Editing a minibinder against a conserved virulence factor B protein

The target is the conserved virulence factor B first S1 domain-containing protein from Bacteroidota, or possibly one domain of it: MEIGKTNRLKAARTTEFGFFLVDEEGNEVLLPNAYVSEELKLDDEIDVFIYRDSENRIVATTLKPYVELEEFAYLKVNQVNKFGAFLDWGLLKDLMVPFSEQNERMEEGNSYVIFMFMDESS

The starting binder has 89 residues: GISVSFIYVLILKSKKNSPEIQEPLKDLLNIVKKGKIEELIKFSREDLEEFKEIMEEAEEYAERKGYTELLSLVRQIIEVLEEALEALQ

Predicted structure:
Amino acid sequence: MEIGKTNRLKAARTTEFGFFLVDEEGNEVLLPNAYVSEELKLDDEIDVFIYRDSENRIVATTLKPYVELEEFAYLKVNQVNKFGAFLDWGLLKDLMVPFSEQNERMEEGNSYVIFMFMDESS
Amino acid sequence: GISVSFIYVLILKSKKNSPEIQEPLKDLLNIVKKGKIEELIKFSREDLEEFKEIMEEAEEYAERKGYTELLSLVRQIIEVLEEALEALQ
């Protein structure tokens, strides 16, 4: 499965927190109850966006963001606080951009062209 | 060391910060990833030069931050842009 992109996954099992979806390699991701439709059944295949939430957990959503990994987008800043800027990317929670990742300081209410990417650090 | 995957956001400098650049940049990335370099003919020399400036900004950022995967992608795009610009001379 690919983090930061839309994946087609199979509903493998239920928990009190939602459904775990699985890819063909057996990797699992949680689809939280907020996104589980009454029509979703075990073994169904669904399209989900996979991302890291604010607690750095890998989660799935049935919502479609305005931007996926390796894409440009023009996004509005909803809020700036002591941790960084929070951009409206079409999900329930904003995309958090730490100050260290800002070439110039983002301001609330302004919109910016961003490029979303993933990189590994050691 | 331990490898950790993150989603990062690169912000373009203010003079290139316009909604009008989104679709051209998306097209560029798609062309490069799919190896359909001949489709770059739809861009003017001026467009290709602007894309190169944007990618060189991203290259500098990726070098400074140590983002090796972003750096690799950006350098691939710059090479393709340079080839396209040479072909238009």

The site centres on the target strand around V113, F115 and F117, which pairs with the binder's strand through backbone hydrogen bonds. Binder helices cover nearby side chains, including target F72, and approach acidic target E101, D119 and E120.

Nothing here is measured; every structure and outcome is a computed prediction. Each step edits the best design so far, called the template.

Step 1. Binder S5, on the strand, rests against target M118 and makes a backbone hydrogen bond to target R52. Is the S5R variant a weaker or stronger partner? Result: Stronger, the prediction says, and it becomes the template. R5 lies along target M118, D119 and E120. Its long, positive side chain probably suits this acidic stretch, although no salt bridge appears.

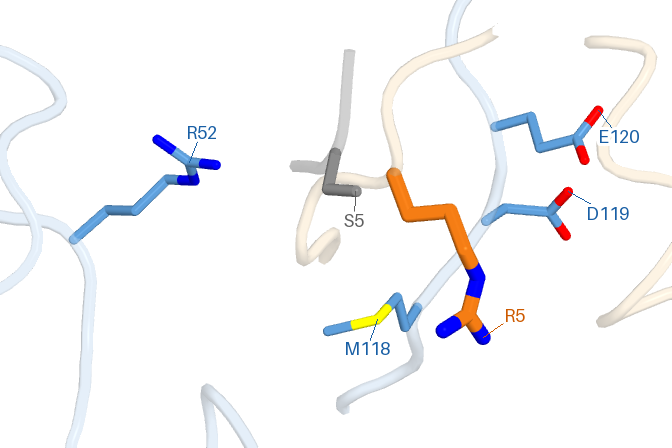
S5R, with the old side chain in gray, the new one in orange, and target R52, M118, D119 and E120 in blue. The close-ups each come from a single predicted structure, whose polar contacts are dashed; the description keeps to bonds found in a majority of the models.

Step 2. Binder I2, in a loop, has no lasting target contact, while strand residue V9 touches target L95, V97 and I114. In which direction do I2K and V9I push binding? Result: Upward, as modelled, and both are kept. I9 retains those partners and adds target M116, while K2 stays free. The extra carbon at position 9 may fill the hydrophobic patch better, but neither edit is tested alone.

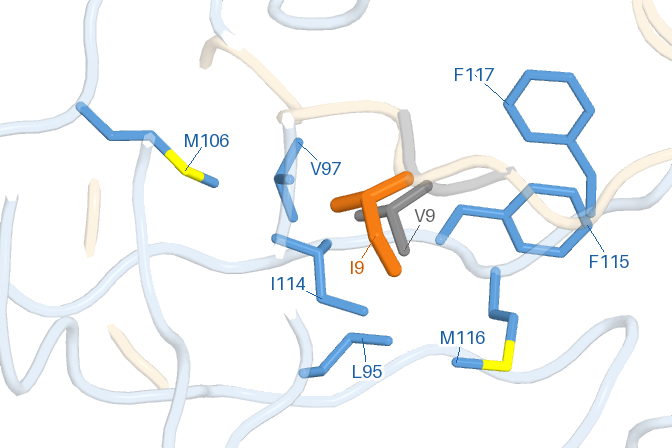
V9I among target residues including L95, V97, I114 and M116.

Step 3. On the strand, binder Y8 touches target E101, F117 and D119; in helix 3, binder R64 grazes target N103. Is it true that Y8L with R64M would leave binding unaffected? Result: No, predicted binding drops, and the template stands. L8 keeps the same partners, and M64 has none. Leucine may cover this surface less well than a ring, though either edit could be responsible.

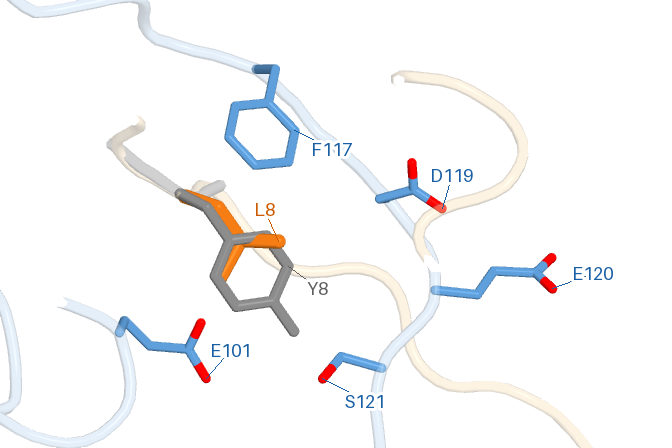
Y8L beside target E101, F117 and D119.

Step 4. Binder I7, on the strand, meets target I3, L69, M116 and M118. Binder Q22, in helix 1, touches target A73 and hydrogen-bonds to the backbone of target Y74. Tighter or looser binding after I7M and Q22L? Result: Tighter, by computation, and both join the template. M7 trades target I3 for W89, while L22 gives up the hydrogen bond and sits against target F72, A73 and V113. Better hydrophobic coverage at either position could explain the gain.

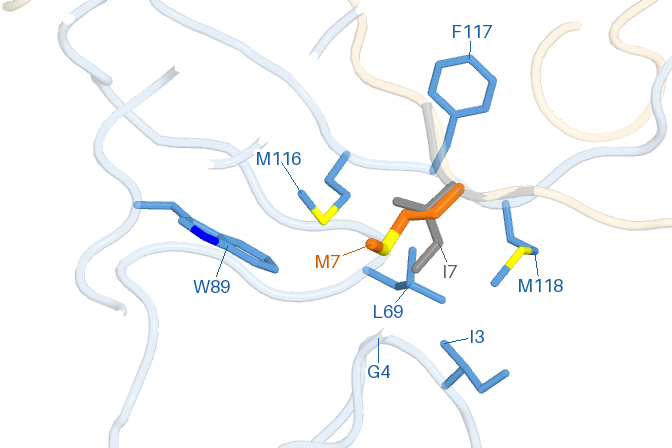
I7M with target I3, L69, W89, M116 and M118.

Step 5. Binder Y8 still lies against target E101, F117 and D119. Imagine a binder differing from the template only by Y8I. How would its affinity compare? Result: Predicted affinity is lower, so the edit is dropped. I8 keeps its backbone bond and contact with target F117 but loses the other partners. A short, branched side chain seems unable to span what tyrosine does.

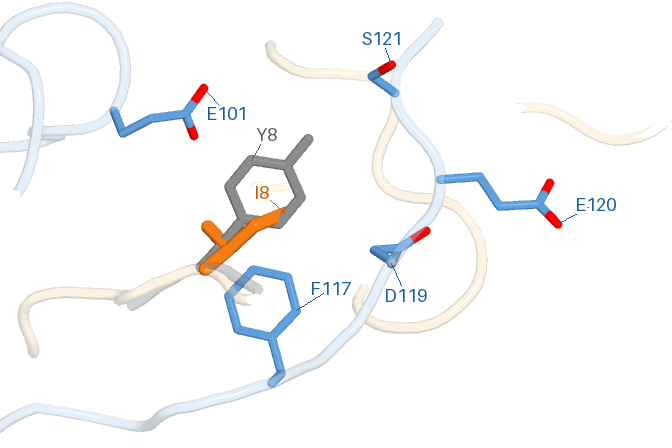
Y8I near target E101, F117 and D119.

Step 6. Just past the strand, binder L12 touches target F72 and V113 and pairs with the latter's backbone. If only improvements are worth keeping, does L12K qualify? Result: It doesn't; computed binding goes down. K12 finds no stable partner, and the binder shifts on the target. A charge is probably unwelcome on this nonpolar patch.

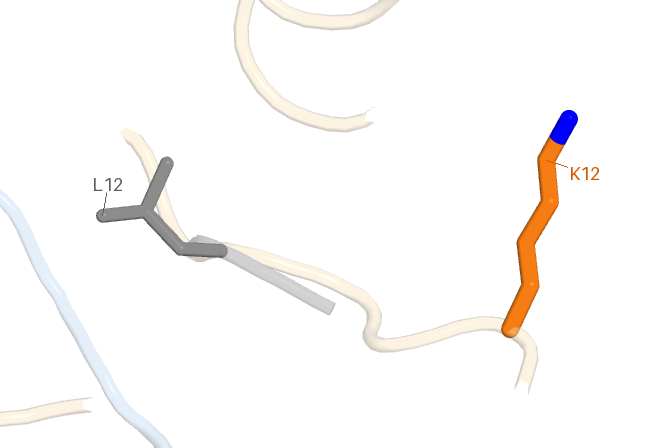
L12K, with the old binder laid onto the new pose and no target residue close enough to draw.

Step 7. Binder L22 covers target F72, A73 and V113, while binder loop residue Y67 rests on target F117 and D119. Do L22Y and Y67K make a weaker or stronger partner? Result: A far weaker one is predicted, and neither is kept. Y22 loses target V113; K67 retains both partners and adds a salt bridge to target E101. An oversized ring at 22 or a missing ring at 67 might outweigh that bridge.

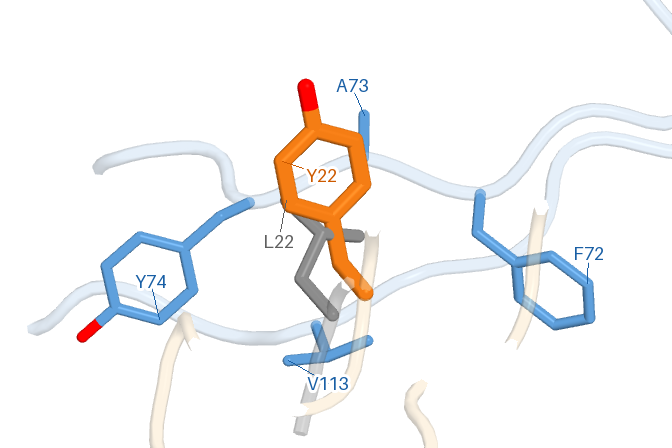
L22Y beside target F72, A73, Y74 and V113.

Step 8. In helix 4, binder L70 lies against target F115 and F117 and makes a backbone hydrogen bond to target D119. In which direction does L70T push binding? Result: Sharply downward in the prediction, so leucine stays. T70 still touches target F117 and bonds to the backbone of target M118, but loses its other contacts. Threonine is probably too short to cover both rings.

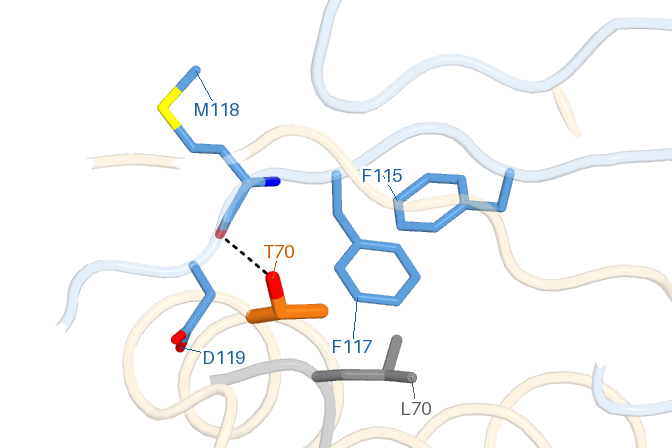
L70T with target F115, F117, M118 and D119.

Step 9. Binder I77, also in helix 4, makes no sustained target contact. Is it true that I77M would leave binding unaffected? Result: Yes, modelled binding is essentially unchanged, and the template stands. M77 also stays clear of the target, which likely explains the indifference.

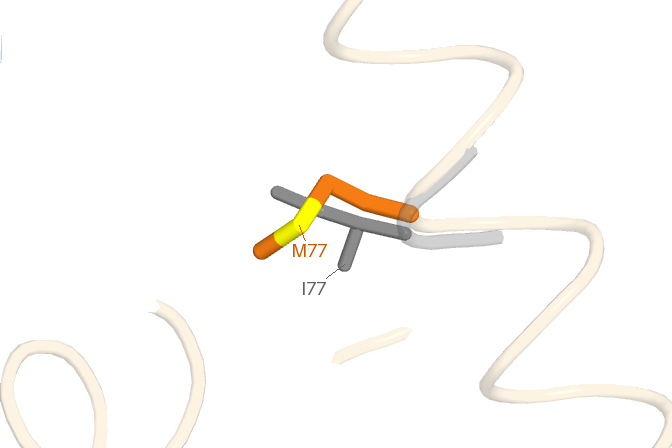
I77M, with no target residue near enough to draw.

Step 10. On the strand, binder L10 pairs with the backbone of target F115 and touches target F117. Tighter or looser after L10K? Result: Much looser, as computed, and the edit is discarded. K10 forms a salt bridge with target E104, but the binder moves and loses backbone bonds to target F115 and D119. The ion pair seems a poor exchange for strand pairing.

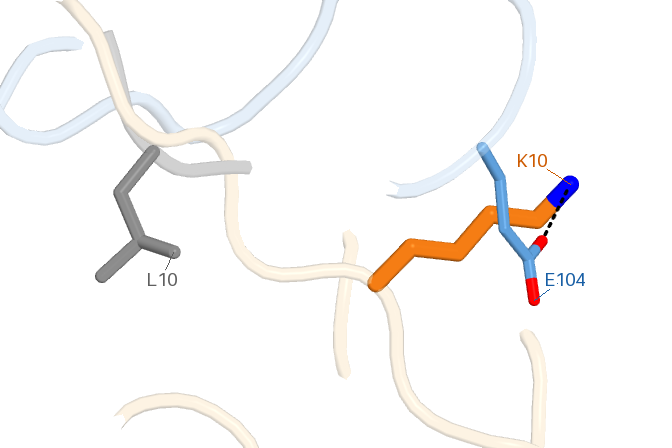
L10K and target E104, with the old binder laid onto the new pose.

Step 11. In helix 1, binder L25 leans on target F72. Imagine the template with only L25V changed. How would its affinity compare? Result: Expected affinity is lower, so L25 remains. V25 still reaches target F72, but binder L12 loses that ring and binder L10 loses target F117. The shorter side chain may unsettle the surrounding packing.

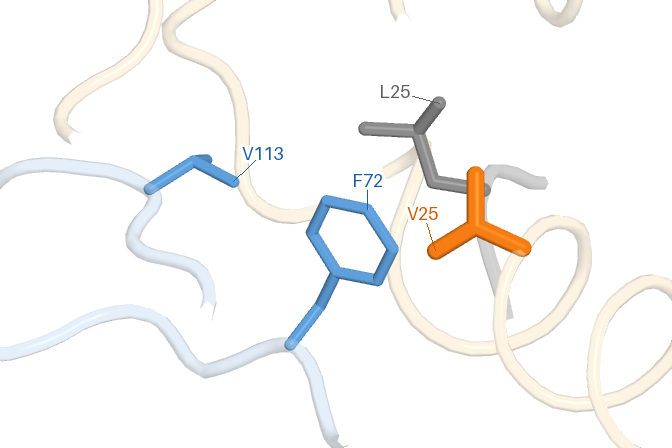
L25V next to target F72 and V113.

Step 12. Binder L10 bonds to the backbone of target F115 and lies against target F117. Does L10T qualify as an improvement? Result: It doesn't; predicted binding falls steeply. T10 only brushes target E104, V113 and I114, and backbone bonds to target F115 and D119 vanish. Threonine generally suits strands, so the missing ingredient is probably leucine's hydrophobic bulk.

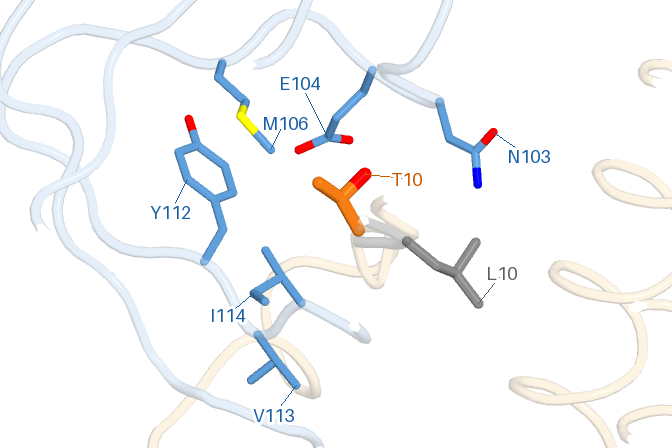
L10T near target E104, V113 and I114, with the old binder laid onto the new pose.

Step 13. Binder loop residue S3 skims target E120, while binder K65, in helix 3, hydrogen-bonds with target S100 and S122. Do S3T and K65M make a weaker or stronger partner? Result: Neither, by prediction, and the template stands. T3 settles against target E120, while M65 loses the bonds and only grazes target S100 and E101. Those bonds may matter little, or the edits may offset each other.

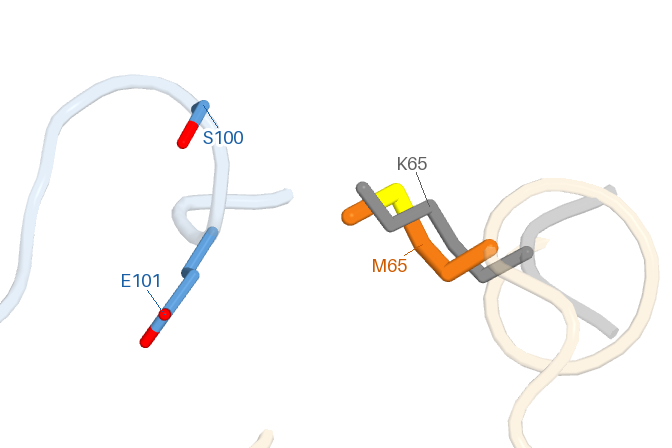
K65M beside target S100 and E101.

Step 14. Binder K2 lightly touches target E120, and binder L70 spans target F115 and F117. In which direction do K2S and L70A push binding? Result: Far downward, as modelled, and both are dropped. S2 has no lasting contact, and A70 keeps only target F117. The resemblance to L70T points to position 70, though this pair cannot establish that.

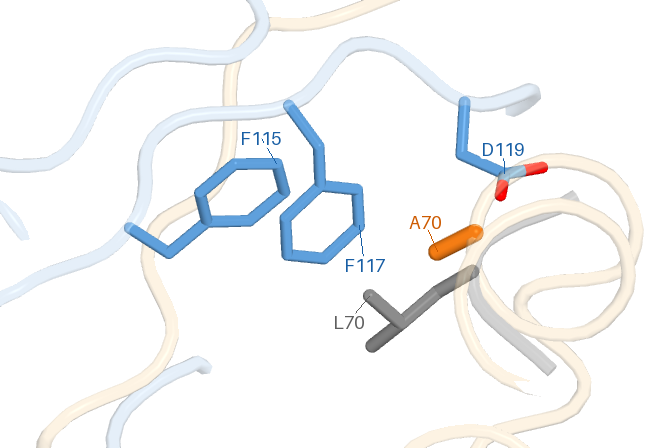
L70A with target F115, F117 and D119.

Step 15. Binder L10 holds the backbone of target F115 and contacts target F117. Is it true that L10E would leave binding unaffected? Result: No, computed binding drops greatly, and leucine stays. The binder shifts, leaving E10 against target Y112 and near the like charge of target E104. Since positive, neutral polar and negative replacements all fare badly, losing leucine probably matters more than this repulsion.

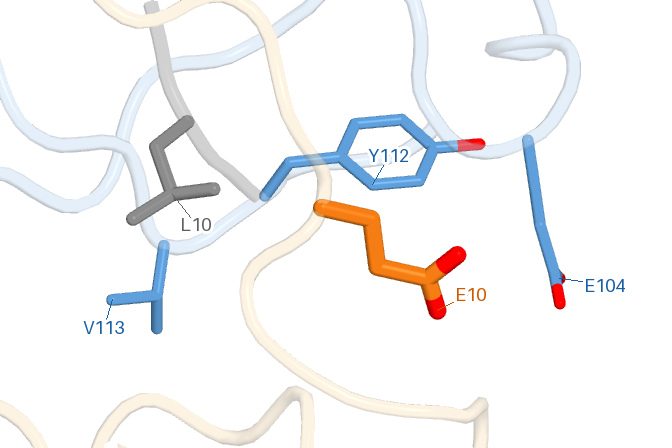
L10E near target E104, Y112 and V113, with the old binder laid onto the new pose.

Step 16. Binder L70 touches target F115 and F117, with a backbone bond to target D119. Tighter or looser after L70A alone? Result: Much looser in the prediction, so the template stands. A70 again retains only target F117. This edit causes a large loss without K2S, supporting the idea that position 70 must reach both rings.

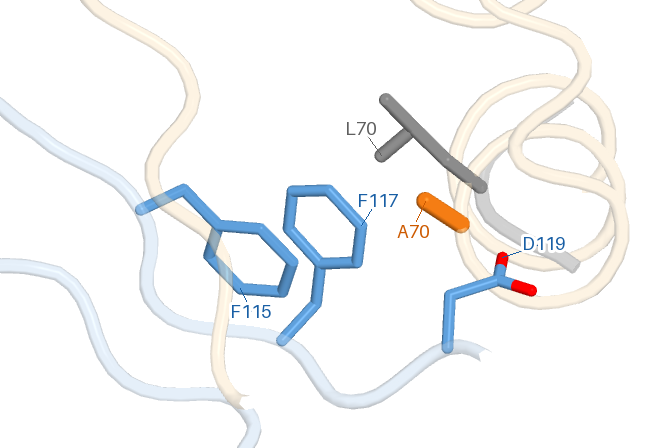
L70A beside target F115, F117 and D119.

Step 17. Binder Y8 contacts target E101, F117 and D119, and binder L25 contacts target F72. On a budget for improvements only, does Y8F with L25V qualify? Result: It doesn't; modelled binding goes down. Both new residues keep the old partners. L25V is already unfavorable alone and may account for the loss, leaving the value of tyrosine's hydroxyl unsettled.

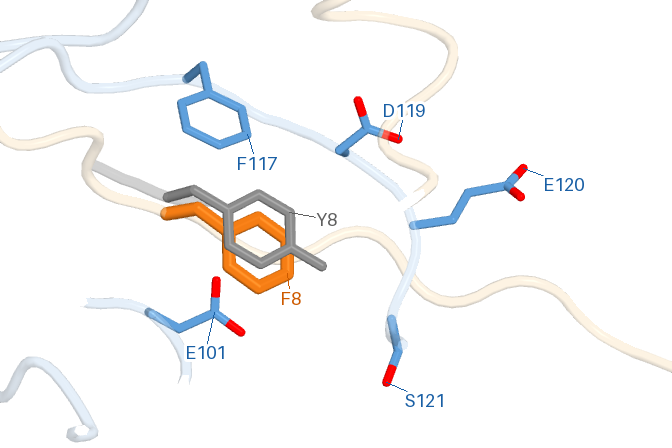
Y8F near target E101, F117 and D119.

The best design is the template from step 4, carrying I2K, S5R, I7M, V9I and Q22L. It has a confidently modelled interface and is predicted to bind far better than the start: GKSVRFMYILILKSKKNSPEILEPLKDLLNIVKKGKIEELIKFSREDLEEFKEIMEEAEEYAERKGYTELLSLVRQIIEVLEEALEALQ

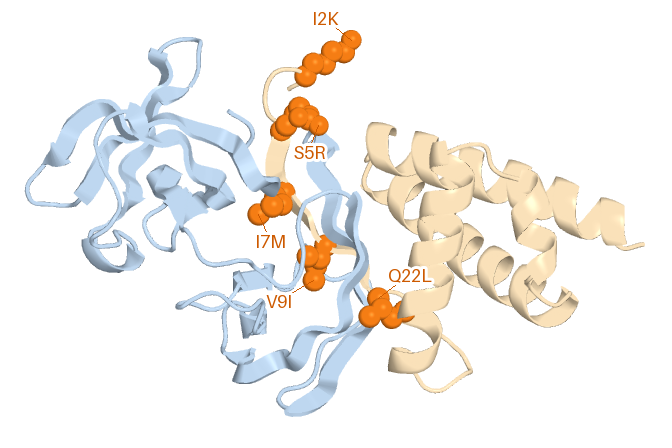
The final complex, with the target in pale blue, the binder in pale orange and side chains that differ from the start as orange spheres.

What does this target want from a binder? The predictions favor a strand paired with target V113 through D119 and supported by hydrophobic side chains. Binder L10 and L70, around target F115 and F117, stand out, since every replacement tried brings a large predicted loss. Leucines at binder 12 and 25 suit target F72, and a broad ring appears to suit binder 8.

Arginine at binder 5, beside target D119 and E120, is the one gain isolated to a single edit. Binder M7, I9 and L22 meet nonpolar surfaces and belong to favorable pairs of edits, though their individual shares are unknown. The predictions argue against polar or charged residues at binder 10, lysine at 12, shorter side chains at 8, 25 or 70, and new salt bridges that come at the expense of packing or strand pairing.